# Side-chain chemistry of a minibinder against AF_1993

This site on AF_1993, an uncharacterized protein from *Archaeoglobus fulgidus*, poses a mixed chemical problem. A strand edge exposes backbone groups that need hydrogen-bond partners, while a nearby helix and loops present both aromatic and small polar side chains. A 93-residue minibinder has to accommodate them all in one fold. All structures and binding outcomes described here are computed rather than measured.

Target sequence: NYYYEANYDKELVAYDEGVFNDRVHFTSELLGPGTYRIIAGGTGIVEDIEIIDRSGNVVAKHEDTTNLLYGSSNSFVVRVNYAPPNPGEEYEATIEIYRYVEK

Starting binder sequence: SKVRITIKIEADSPEEAKKLLREILKFALELARKLGITVRYRIKIEDGTIEIEIFVEAEDPEVAREFAKKIEQLAREIADQMGVKVEITIEVE

Computed backbone of the complex, before any changes:
């Protein structure tokens, strides 16, 4: 991560937060080609981070991280799925998406 | 046809590993542009090791395979020049 930070500027392209008690998801706008960092946070369960192509197809699903460094040579949408830690329990959810740009 | 190329980079320093990653990604994106194909990638960076997974989809299976071979060849060549160890796996889905 430090190498990317030293050689690239980082631009926040999406942010959202809220308090929920049911399953919710955050879906980004269509993101252009490039390298992105997707950070899903809060007190809820992050079930997965999905990558969706221009046609609406899920082309990747990441269940093993809440801090994903990902990129594409084409446009895509990010969808992050959240769930309460326990049924009906209130939780916080946050999403940050940064784009790396060459200096 | 879908191909996944996994390159695990182990170097003496994080800077060497990141340099190799940048060269590999730069080449992959350039080749993808020339061939008119889409590539996607995931990068994992932990404790001086870097892993990049490159996903390519092409209508012609041979194009996807040749893309993967060229990426592997470049990665091994640069790694050898730098004295950096790499482990490369190519999987067809």
């Amino acid at each position: 991560n430090y190498y990317y930070e030293a050689n690239y500027d980082k631009e926040l392209v999406a942010y959202d937060e809220g308090v929920f008690n049911d399953r919710v998801h955050f879906t980004s706008e269509l993101l252009g080609p490039g390298t992105y960092r997707i950070i899903a946070g809060g007190t809820g369960i992050v079930e997965d981070i999905e990558i969706i192509d221009r046609s609406g197809n899920v082309v990747a699903k990441h269940e093993d991280t809440t801090n994903l460094l990902y990129g594409s040579s084409n446009s895509f949408v990010v969808r992050v799925n959240y769930a309460p830690p326990n049924p009906g329990e209130e939780y916080e959810a946050t999403i940050e998406i940064y784009r790396y740009v060459e200096k | 046809s879908k191909v996944r190329i996994t390159i695990k980079i182990e170097a003496d320093s994080p800077e060497e590993a990141k340099k190799l990653l940048r060269e590999i990604l730069k080449f992959a994106l350039e080749l993808a542009r020339k061939l008119g194909i889409t590539v996607r990638y995931r990068i994992k960076i932990e404790d001086g090791t870097i892993e990049i997974e490159i996903f390519v989809e092409a209508e012609d299976p041979e194009v996807a395979r040749e893309f993967a071979k060229k990426i592997e060849q470049l990665a091994r060549e640069i790694a050898d020049q730098m004295g950096v160890k790499v482990e490369i796996t190519i999987e067809v889905e």

In the starting model, binder Val39, Tyr41 and Ile43, in and just before the second strand, pair their backbones with target Ser73, Gly71 and Leu69. Binder Arg42 forms a salt bridge with target Asp64, and the binder's first helix lies against target Tyr3 and Ser73. All mutations are in the binder. Each variant is built from and compared with the reference, the best design up to that point.

## 1. R22E and I43L

The R22E/I43L variant looks like a better binder than the starting design in the prediction. In the binder's first helix, Arg22 only grazes target Tyr3, whereas Glu22 hydrogen-bonds to target Tyr8; a carboxylate is a good acceptor for a phenolic hydroxyl. On the second strand, Leu43 retains the backbone pairing with target Leu69 and also reaches target Tyr4. Either mutation could account for the gain, and both enter the new reference.

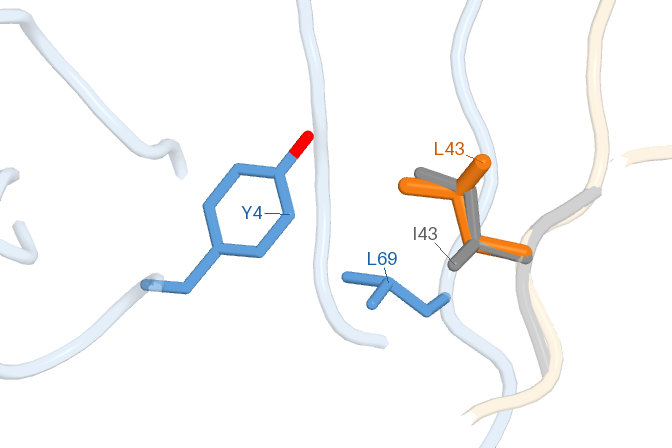
I43L beside target Tyr4 and Leu69, with the old side chain in gray, the new one in orange and target residues in blue. The close-ups each come from a single predicted structure, whose polar contacts are dashed; only those that persist from model to model count as bonds in the text.

## 2. I37Y and L43I

With I37Y and L43I, predicted affinity stays about where it was. Binder loop residue 37 merely brushes target Ser73 as either isoleucine or tyrosine, so the ring finds no new partner. The restored Ile43 holds target Leu69 but loses target Tyr4, with no evident net cost. The reference is unchanged.

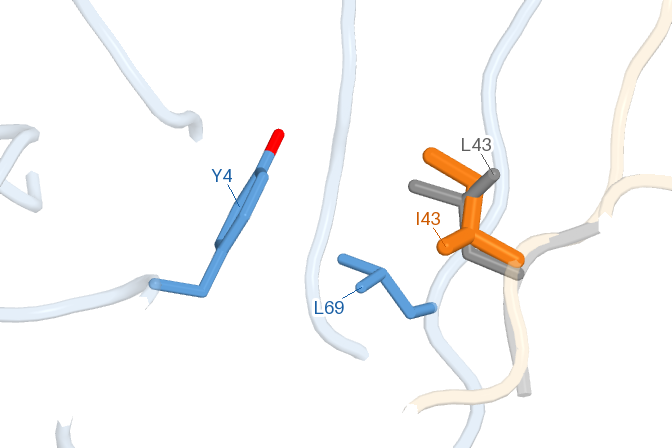
L43I with target Tyr4 and Leu69.

## 3. K2R and L43I

K2R and L43I together give a binder modelled to be about as tight as the reference. In the binder's first strand, Lys2 has no steady target contact, and Arg2 only skims target Val59. Here Ile43 meets target Tyr4 and Leu69 just as leucine does, while binder Lys18 shifts from target Tyr3 to Tyr4 and Tyr8. Neither mutation is kept.

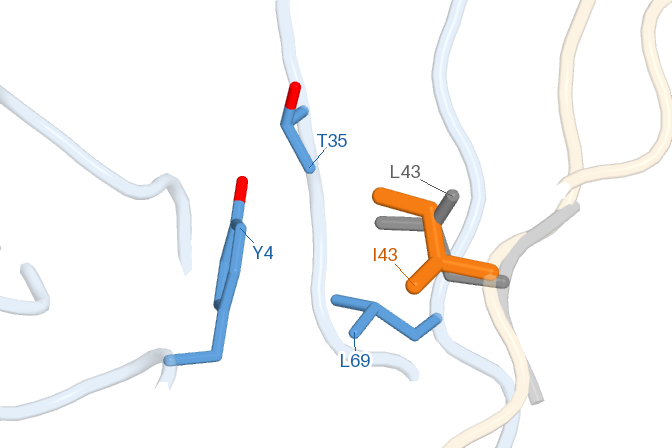
L43I with target Tyr4, Thr35 and Leu69.

## 4. L43I and E53R

For the L43I/E53R variant, binding is expected to remain essentially unchanged. Binder position 43 keeps its partners, and position 53 on the third strand has no lasting target contact with either charge. Binder Arg42 trades a hydrogen bond to target His62 for simple packing. The reference stands, and the two isomers at position 43 appear largely interchangeable.

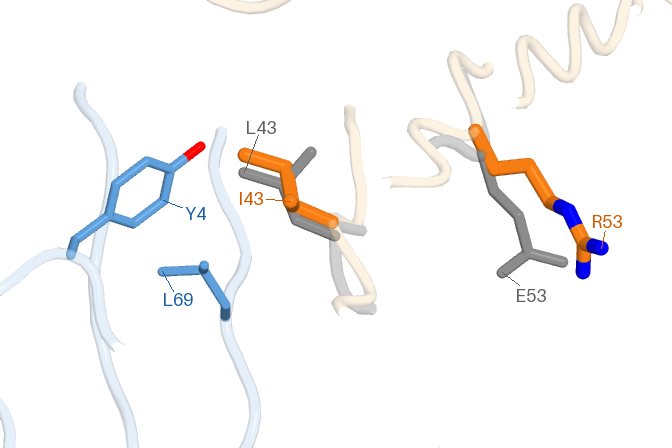
L43I and E53R, shown with target Tyr4 and Leu69.

## 5. L29Y and L43I

In brief, the prediction for L29Y with L43I is slightly better. Leu29, in the binder's first helix, rests against target Ser73. Tyr29 keeps that contact, extends over target Ser72 and hydrogen-bonds to the backbone of target Gly34 and Ser72, which a leucine side chain cannot do. Binder Ile43 retains target Leu69 but gives up Tyr4, and binder Lys18 and Glu22 gain packing against target Tyr8. The new hydrogen bonds are a plausible source of the small gain, although L29Y is not tested alone. Both mutations are carried forward.

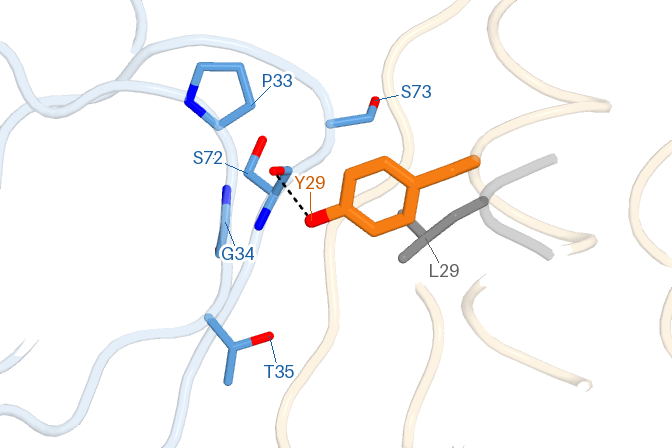
L29Y with target Pro33, Gly34, Thr35, Ser72 and Ser73.

## 6. R4E and Y29L

R4E and Y29L render the binder neither more nor less potent in predicted binding. Binder position 4, on the first strand, makes no steady target contact before or after. Leu29 forfeits the hydrogen bonds of tyrosine and touches only target Ser73, which suggests that those bonds are worth little. The reference keeps Arg4 and Tyr29.

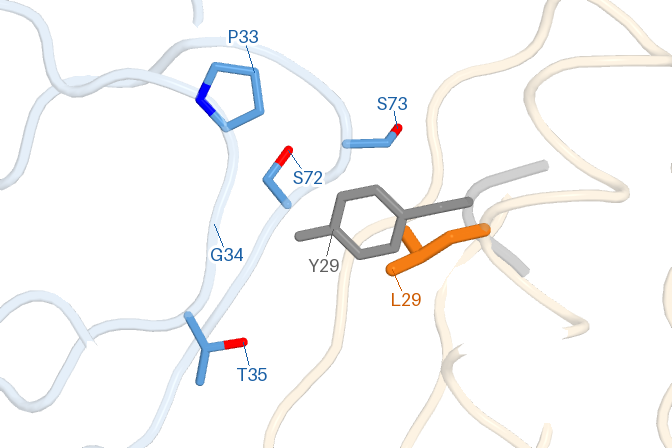
Y29L with target Gly34, Ser72, Ser73 and their neighbours.

## 7. Y29L and F55R

The Y29L/F55R variant looks like a slightly worse binder in the model. Leu29 again lacks the bonds to target Gly34 and Ser72, and neither Phe55 nor Arg55, on the binder's third strand, steadily engages the target. Among other shifts, binder Glu22 loses its hydrogen bond to target Tyr8, while binder Lys44 gains a salt bridge to target Asp64. Replacing an aromatic ring with a charge may disturb the binder's own packing, but this is an inference. The variant is set aside.

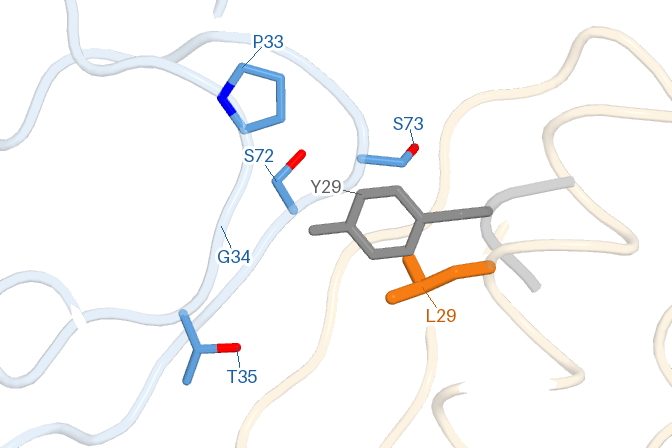
Y29L beside target Pro33 to Thr35, Ser72 and Ser73.

## 8. Y29L and F55W

With Y29L and F55W, computed affinity holds roughly level. Binder Leu29 is again limited to target Ser73, while the larger Trp55 just reaches target His62 and Tyr70. Binder Val39 adds a backbone hydrogen bond to target Ser72. These additions may offset a small loss at position 29, but the reference is not replaced.

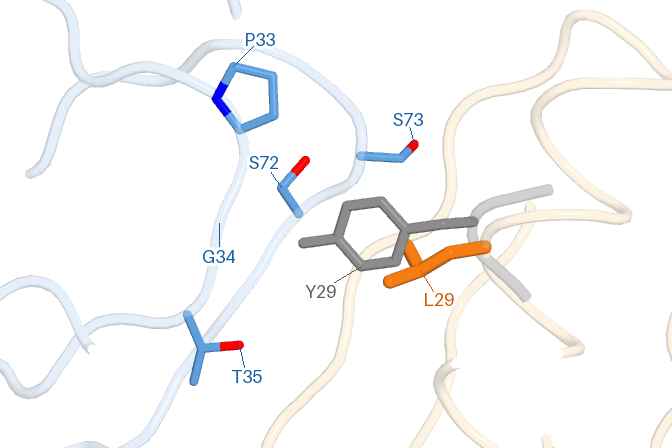
Y29L near target Gly34, Thr35, Ser72 and Ser73.

## 9. Y29L and F55Y

Y29L paired with F55Y yields a binder predicted to be about as tight as the reference. Binder Tyr55 finds no steady target partner. Position 29 loses its hydrogen bonds, although binder Tyr41 now bonds to the backbone of target Gly34, perhaps compensating. Neither mutation is adopted. Alongside Leu29, aromatic residues at position 55 seem a little better tolerated than arginine.

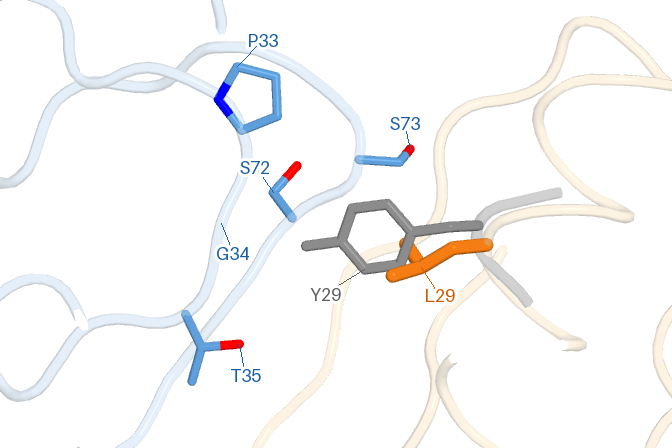
Y29L alongside target Pro33, Gly34, Ser72 and Ser73.

## 10. K18L

For the K18L variant, binding is predicted to improve. Lys18, in the binder's first helix, lies against Tyr3, Asn7 and Tyr8 of the target. Leu18 preserves these contacts and adds target Tyr4. A branched hydrocarbon probably suits this cluster of rings because it covers their faces without drawing a charged group out of water. The gain belongs to this single mutation, which joins the reference.

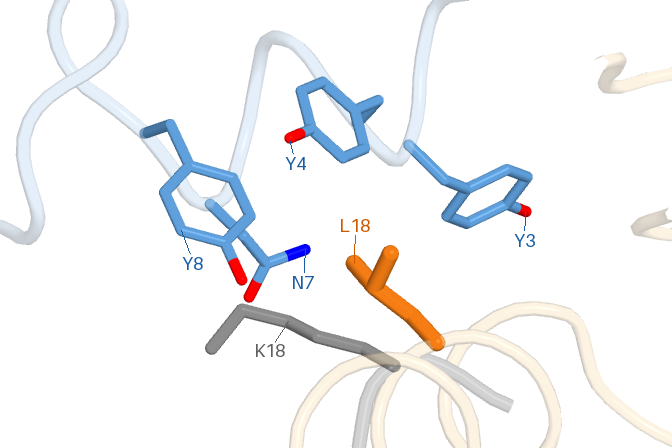
K18L with target Tyr3, Tyr4, Asn7 and Tyr8.

## 11. T38F

In a word, the prediction for T38F is worse. Thr38, in the loop before the binder's second strand, both touches and hydrogen-bonds to target Asn74. Phe38 keeps the contact, but its ring has no hydroxyl to offer the amide. Farther away, binder Glu22 leaves target Tyr8 and sits near the like charge of target Glu102. Both the lost bonds and this repulsion may contribute, and Thr38 is retained.

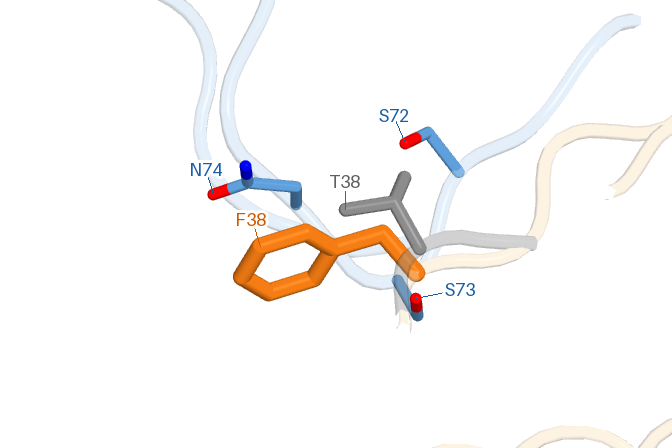
T38F with target Ser72, Ser73 and Asn74.

## 12. L18K, Y29L and F55M

L18K, Y29L and F55M render the binder less potent in modelled binding. Binder Lys18 hydrogen-bonds to the backbone of target Tyr3 but lacks leucine's contacts with target Tyr4 and Tyr8. Leu29 drops the bonds to target Gly34 and Ser72, and Met55 makes no steady target contact. Poorer coverage of the tyrosines fits the result of variant 10, though the three effects cannot be separated. The reference stands.

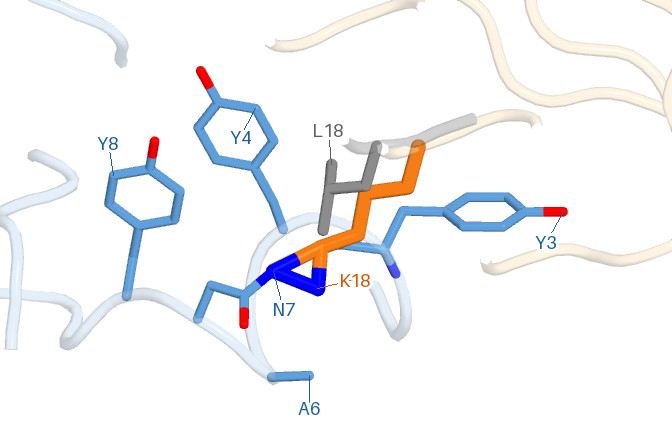
L18K with target Tyr3, Tyr4, Ala6, Asn7 and Tyr8.

## 13. L18K, Y29L and T38Y

The L18K/Y29L/T38Y variant looks like a far worse binder in the prediction. Binder Lys18 loses target Tyr3 and Tyr4, Leu29 scarcely reaches target Ser73, and Tyr38 leans on target Asn74 without threonine's hydrogen bond. Tyrosine has a hydroxyl, but presumably holds it too far out. Weakening the tyrosine patch and the polar loop together may explain the size of the loss. None of the mutations is kept.

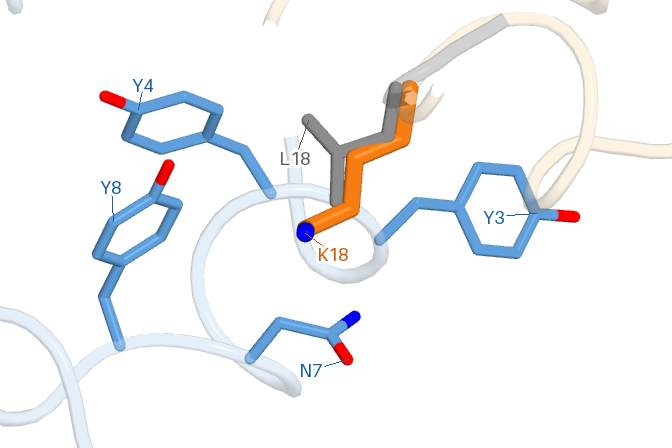
L18K beside target Tyr3, Tyr4, Asn7 and Tyr8.

## 14. L18K, K26R and Y29L

With L18K, K26R and Y29L, predicted affinity falls. Position 26 in the binder's first helix has no steady target contact as lysine or arginine. Binder Lys18 loses target Tyr4, Leu29 retains only target Ser73, and binder Glu22 no longer packs against target Tyr8. The result again fits a preference for leucine at position 18 without isolating it, and the reference is unchanged.

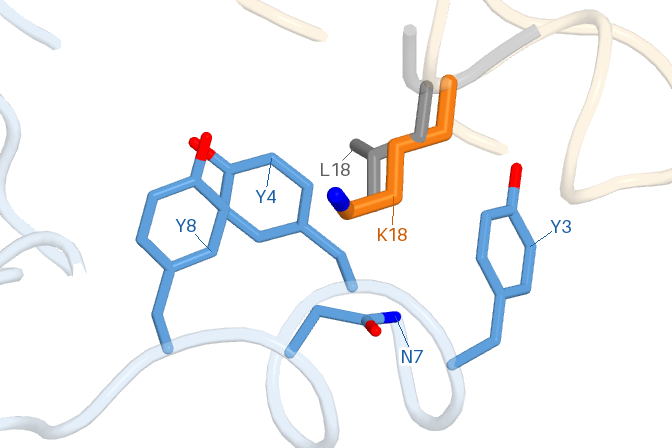
L18K among target Tyr3, Tyr4, Asn7 and Tyr8.

## The final design and what the target favors

The best design is variant 10, which differs from the start by K18L, R22E and L29Y. It is predicted to bind far better than the starting design, and its interface is modelled with confidence.

Final binder sequence: SKVRITIKIEADSPEEALKLLEEILKFAYELARKLGITVRYRIKIEDGTIEIEIFVEAEDPEVAREFAKKIEQLAREIADQMGVKVEITIEVE

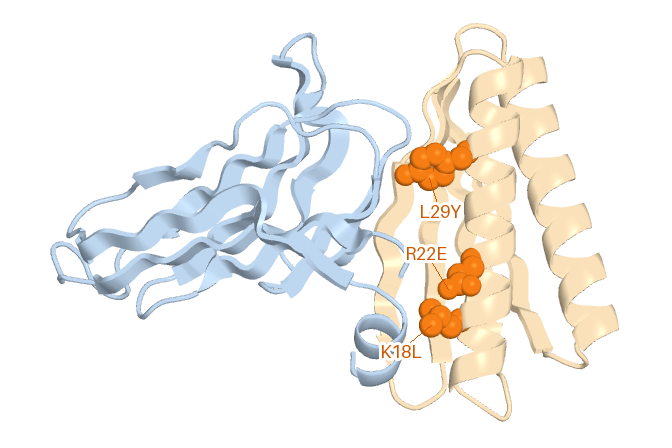
The final complex, with the target in pale blue, the binder in pale orange and the side chains that differ from the start as orange spheres.

The predictions favor a binder that pairs its backbone at positions 39, 41 and 43 with target Ser73, Gly71 and Leu69, with either isoleucine or leucine at 43. Along this strand, binder Arg40 lies against target Val59 and Tyr70, binder Tyr41 bonds to target Thr35, and binder Arg42 engages target His62 and Asp64, although none of these three is varied.

On the binder's first helix, the predictions favor nonpolar leucine at 18 against the target's tyrosines and, less certainly, an acceptor such as glutamate at 22 for target Tyr8. Tyrosine at 29 offers at most a slight advantage. Binder position 38 is best served by a small hydrogen-bonding side chain, threonine, facing target Asn74. The changes tried at binder positions 2, 4, 26, 37 and 53 show no evident benefit. The predictions argue against lysine at 18, aromatic rings at 38 and, more tentatively, arginine at 55.